Changing a nanobody against acetolactate synthase

The target is acetolactate synthase from Candidatus Kaiserbacteria, possibly a single domain of the protein. The site combines a helical part with a neighboring stretch of strands, and offers a mix of charged and hydrophobic side chains. The binder is a nanobody of 124 residues that meets this site with its CDR2 and CDR3 loops.

Target sequence: MRYEIRITSENAPGTLYRIAGTMLRKKINIESLHVQEIDPVRHLSQFTIEIFLEPDLMEKLIKQIQRIVEVTEAKYLAIGENGKA

Starting nanobody: QVQLQESGGGLVQAGGSLKLSCTASGLTSSINAMGWFRQIARKKREFVASINLIGGSTNYLDSVKGRFIISRDDAKNTLYLQMNSLKPEDTAVYYCAASWWAGPLRRAESFAYWGQGTQVTVSS

Residues are numbered sequentially along each chain, with no antibody scheme. On the target, E59, I62, K63 and Q66 lie in helix, while E4, R6 and T72 through L77 lie in strands. All structures and outcomes here are computed rather than measured, with each effect reflecting how well the interface rates in a predicted complex. Every change is made to the running best, which begins as the starting nanobody.

1. What happens with R106N/S110R, two changes in CDR3? Result: The design scores far below the running best, and no reliable pose emerges. Before, the backbone of binder R106 hydrogen bonds to target E73, and binder S110 hydrogen bonds to target E73 and K75. A long, positive arginine may fit poorly beside K75, but the effects of the two changes cannot be separated.

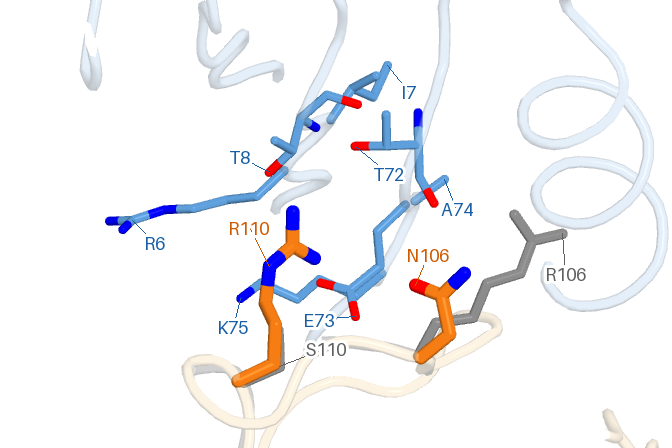
R106N/S110R laid onto the earlier pose near target R6, T72, E73 and K75, with old side chains gray, new ones orange and target residues blue. The close-ups each come from a single predicted structure, whose polar contacts are dashed; the text goes by what most predictions agree on, which may be fewer bonds.

2. How does L105V, in CDR3, fare? Result: Computed binding goes down. Leucine and valine both pack against target K75, so the contacts alone do not explain the drop. Valine is shorter and branches nearer the backbone, and may cover the hydrocarbon stem of the lysine less well.

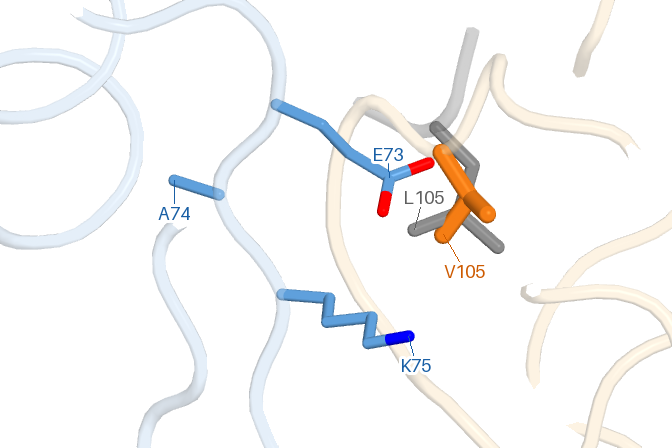
L105V beside target E73, A74 and K75.

3. What does G55L do in CDR2? Result: It ranks far lower, and the prediction cannot settle on a placement. The binder's glycine only grazes target E59. Glycine takes little room and allows backbone angles that other residues resist, so leucine may crowd the site or distort the loop.

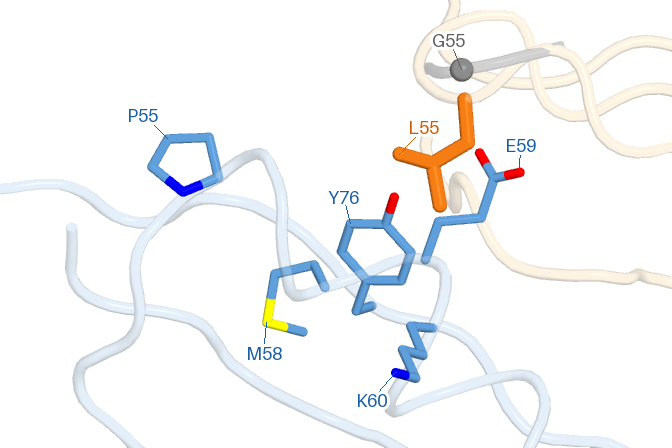
G55L laid onto the earlier pose near target P55, M58, E59 and Y76.

4. What about G55K/W101E, with one change in each loop? Result: The pair comes out far behind in the prediction, with no dependable pose. Binder G55 loses its tiny size next to target E59. Binder W101, whose broad ring lies against target E4, R6, K75, Y76 and L77, gives way to a smaller acid. Either change could be responsible.

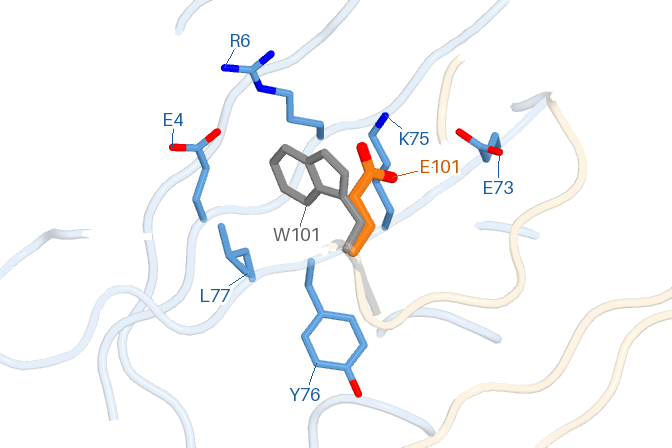
W101E laid onto the earlier pose among target E4, R6, K75, Y76 and L77.

5. How does G103S, in CDR3, compare? Result: Computed binding goes down sharply, and the complex becomes uncertain. Binder G103 makes only light contact with target I62, A74 and Y76. Since even serine is costly, the loop probably needs either the close approach or the backbone freedom that glycine allows.

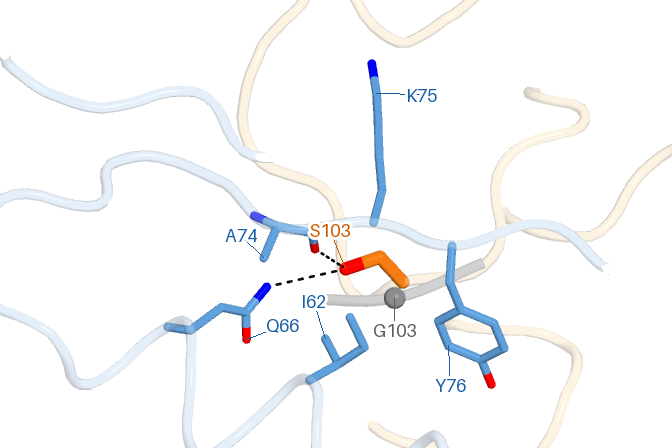
G103S near target I62, Q66, A74 and Y76.

6. What follows from S110T in CDR3? Result: The design scores below the running best. Threonine keeps serine's hydrogen bonds to target E73 and K75 and adds packing against both, so the contacts give no clear reason. The extra methyl group may strain a closely fitted polar spot.

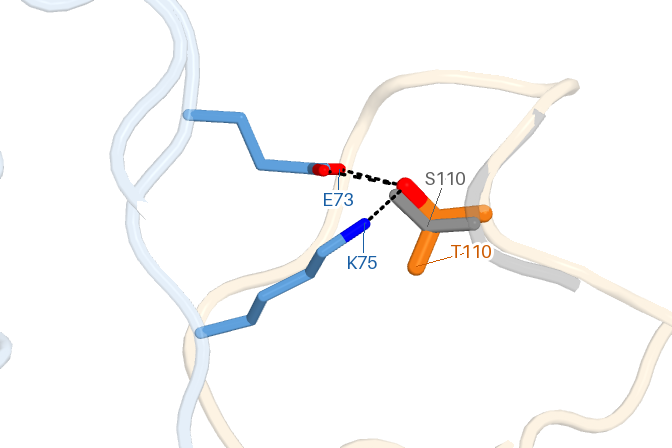
S110T beside target E73 and K75.

7. Where does N52S/S110D, spanning CDR2 and CDR3, land? Result: It ranks much lower. Binder position 52 trades a hydrogen bond to target Y76 for one to E59. The new D110 forms a salt bridge with target K75 but sits close to the negative E73, where neutral serine bonded to both. Binder W101, P104 and R107 also lose their packing on target E4, Q66 and T8, respectively. Charge repulsion is a plausible cause, though neither change is tested alone.

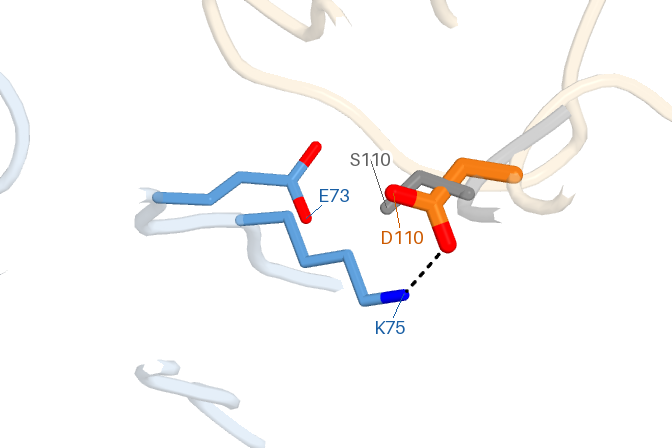
S110D beside target E73 and K75.

8. What is the effect of R107S in CDR3? Result: Computed binding goes up, and this design becomes the running best. Arginine packs against target T8 and E73 but brings its positive charge close to target R42. Serine gives up that packing and keeps the backbone hydrogen bond to E73. Relief from the repulsion likely outweighs the lost contact.

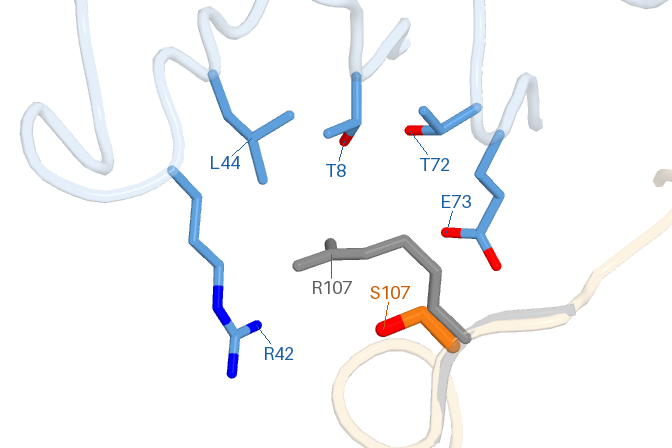
R107S near target T8, R42, T72 and E73.

9. How does L105F, in CDR3, perform? Result: It comes out far behind in the prediction. Phenylalanine still packs against target K75 and also reaches E73. Elsewhere, binder N52 and S57 gain hydrogen bonds to target Y76 and E59, and binder S110 gains packing on K75, while binder P104 loses touch with target Q66. The added contacts do not explain the decline, though the ring may push the loop out of its preferred position.

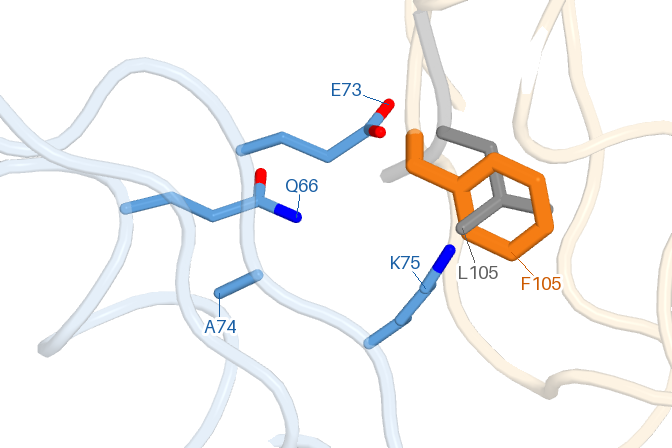
L105F near target Q66, E73, A74 and K75.

10. What happens with W101D in CDR3? Result: The design scores far below the running best and has no trustworthy pose. Tryptophan spans target E4, R6, K75, Y76 and L77, a surface that a short aspartate cannot cover. Although R6 and K75 are positive, this patch seems to favor a broad ring over an opposite charge.

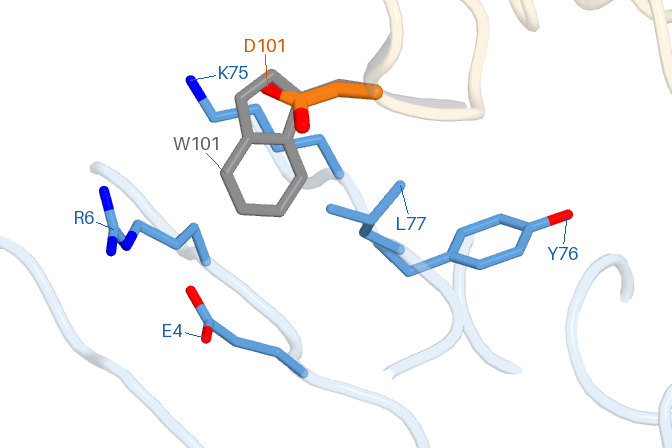
W101D laid onto the earlier pose among target E4, R6, K75, Y76 and L77.

11. What does L105R do in CDR3? Result: Computed binding goes down steeply, and no convincing complex forms. Arginine would put a positive charge where leucine rests on the positive target K75. Together with the valine and phenylalanine designs, this suggests that the position needs an uncharged side chain of leucine's size and shape.

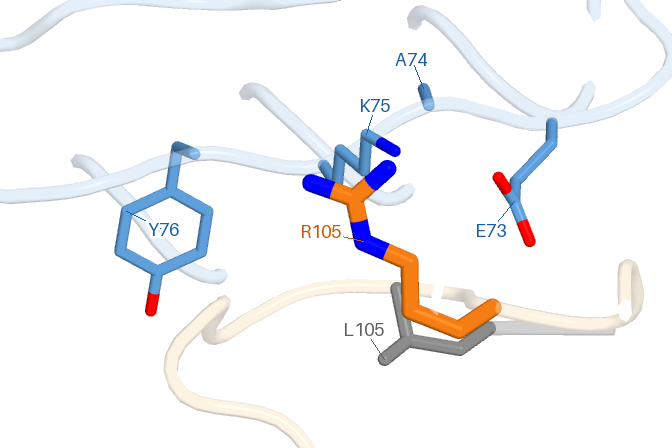
L105R laid onto the earlier pose near target E73, A74, K75 and Y76.

12. How does I54F, in CDR2, fare? Result: It ranks far lower, with the nanobody's placement left uncertain. Binder I54 only brushes target E59 and Y76, so there is little contact to lose. More likely, the rigid ring is hard to accommodate at this edge of the interface.

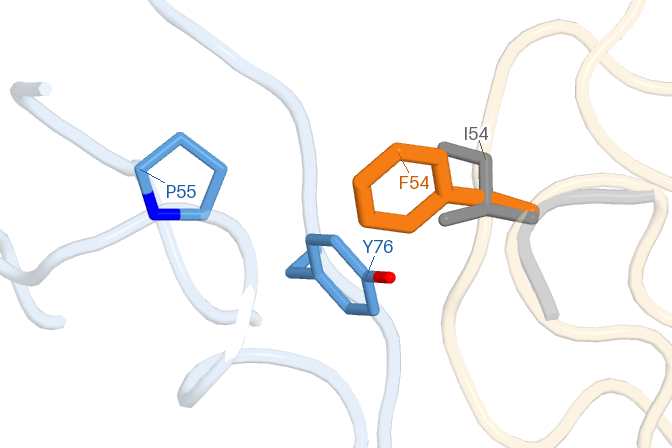
I54F laid onto the earlier pose near target P55 and Y76.

13. What comes of P104F in CDR3? Result: It comes out ahead in the prediction and is carried forward with R107S. Proline packs against target I62 and Q66, and phenylalanine extends that contact to K63. A backbone-to-backbone hydrogen bond with target A74 also appears, plausibly because phenylalanine has the amide hydrogen that proline lacks. Binder S107 gains another hydrogen bond to target E73. Both the ring and the freed backbone may contribute.

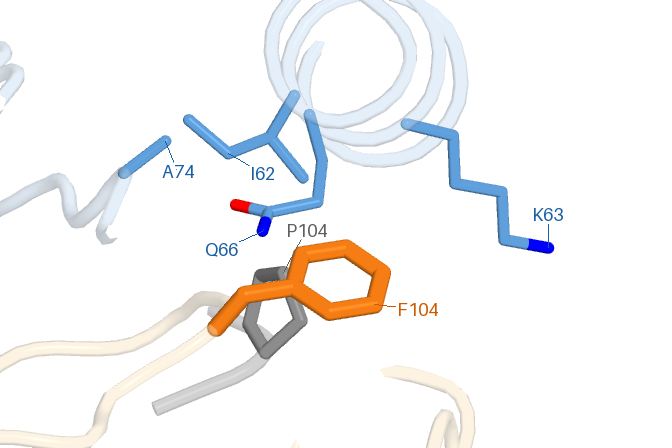
P104F among target I62, K63, Q66 and A74.

14. How does N52H, in CDR2, compare? Result: The design scores far below the running best. By this stage binder N52 hydrogen bonds to target E59. Histidine keeps that bond and adds packing against target Y76, so the contacts do not account for the fall. Its larger ring may simply fit less well.

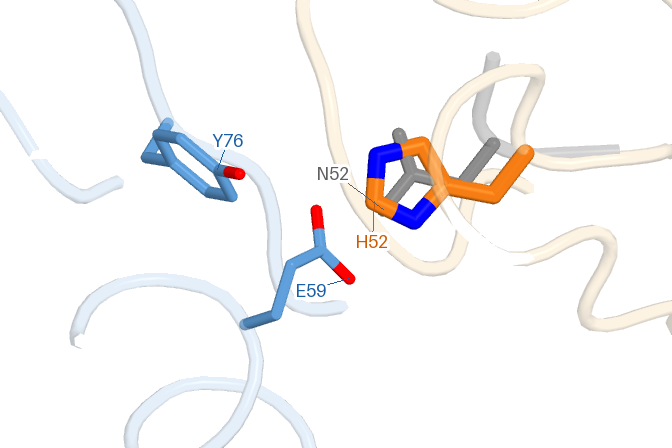
N52H beside target E59 and Y76.

15. What about W100R/F104Y, both in CDR3? Result: The pair ranks higher and becomes the running best. Binder W100 packs against target L77, which arginine hardly reaches. Tyrosine keeps phenylalanine's packing on target I62, K63 and Q66 and its backbone bond to A74. Its hydroxyl may suit the polar surroundings, but no new contact explains the gain, and neither change can be credited alone.

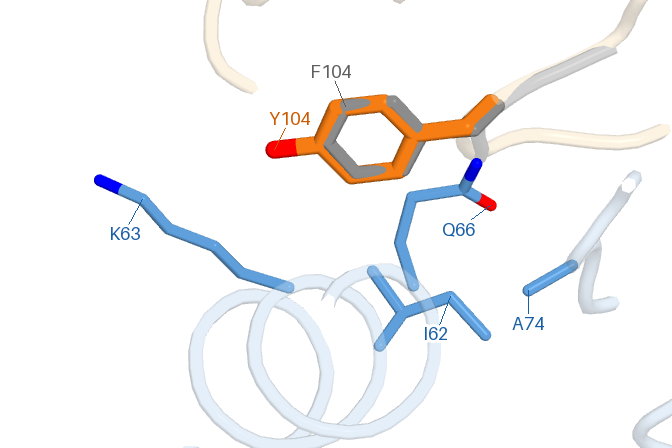
F104Y among target I62, K63, Q66 and A74.

16. What is the effect of I54K in CDR2? Result: Computed binding stays about level, and the running best keeps isoleucine. Binder I54 now packs against target E59, and lysine does the same without forming a salt bridge. A flexible chain seems acceptable here where phenylalanine's ring is not, but the positive charge brings no evident benefit.

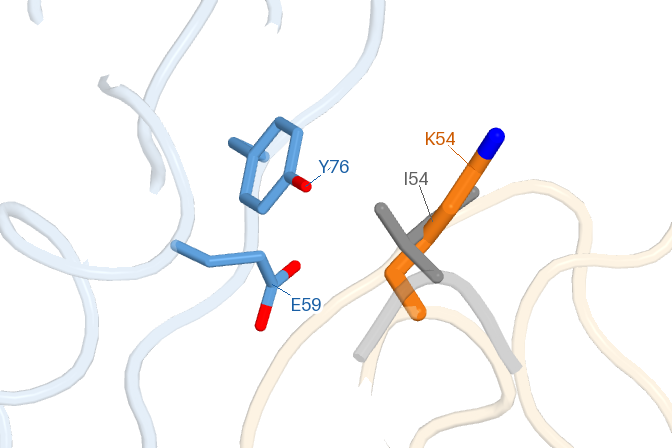
I54K beside target E59 and Y76.

17. Where does W101D/Y104G, in CDR3, land? Result: It comes out far behind in the prediction, without a credible pose. One change removes the ring lying on target E4, R6 and K75 through L77, and the other removes the ring on target I62, K63 and Q66. W101D is already very costly alone in design 10, so the share due to Y104G is unknown.

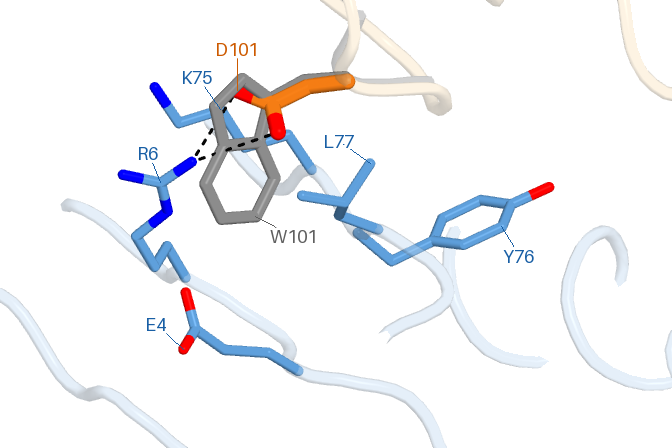
W101D among target E4, R6, K75, Y76 and L77.

The best overall is design 15, which carries W100R/P104Y/R107S relative to the start. It ranks far higher than the starting nanobody, and its interface is predicted with confidence.

Its sequence: QVQLQESGGGLVQAGGSLKLSCTASGLTSSINAMGWFRQIARKKREFVASINLIGGSTNYLDSVKGRFIISRDDAKNTLYLQMNSLKPEDTAVYYCAASRWAGYLRSAESFAYWGQGTQVTVSS

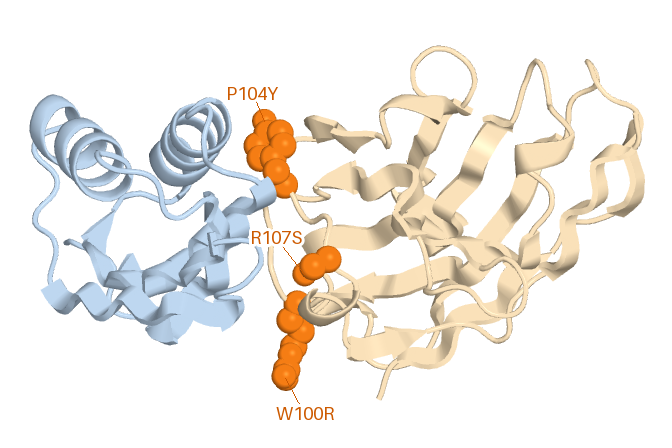
The whole final complex, with the target pale blue, the binder pale orange and the side chains that differ from the start as orange spheres.

What does this target want from a binder? The predictions favor a CDR3 with two aromatic anchors: W101 across the target's strands, and tyrosine or phenylalanine at 104 against helical I62, K63 and Q66. Backbone hydrogen bonds hold the loop along the strand, from binder A102 to target Y76, Y104 to A74, and R106 and S107 to E73. Around these, the predictions favor glycine at 103, leucine at 105 against target K75, a small neutral serine at 107, and serine at 110 to bridge target E73 and K75. In CDR2, they favor N52 bonded to target E59, isoleucine or lysine at 54, and glycine at 55.

The predictions disfavor an acid in place of W101, replacing either of those glycines, and rings at binder positions 52, 54 and 105. Positive side chains close to target R42 or K75 also appear unfavorable. Several designs add contacts and still rank lower, so a close fit of size and charge seems to matter more here than extra contact.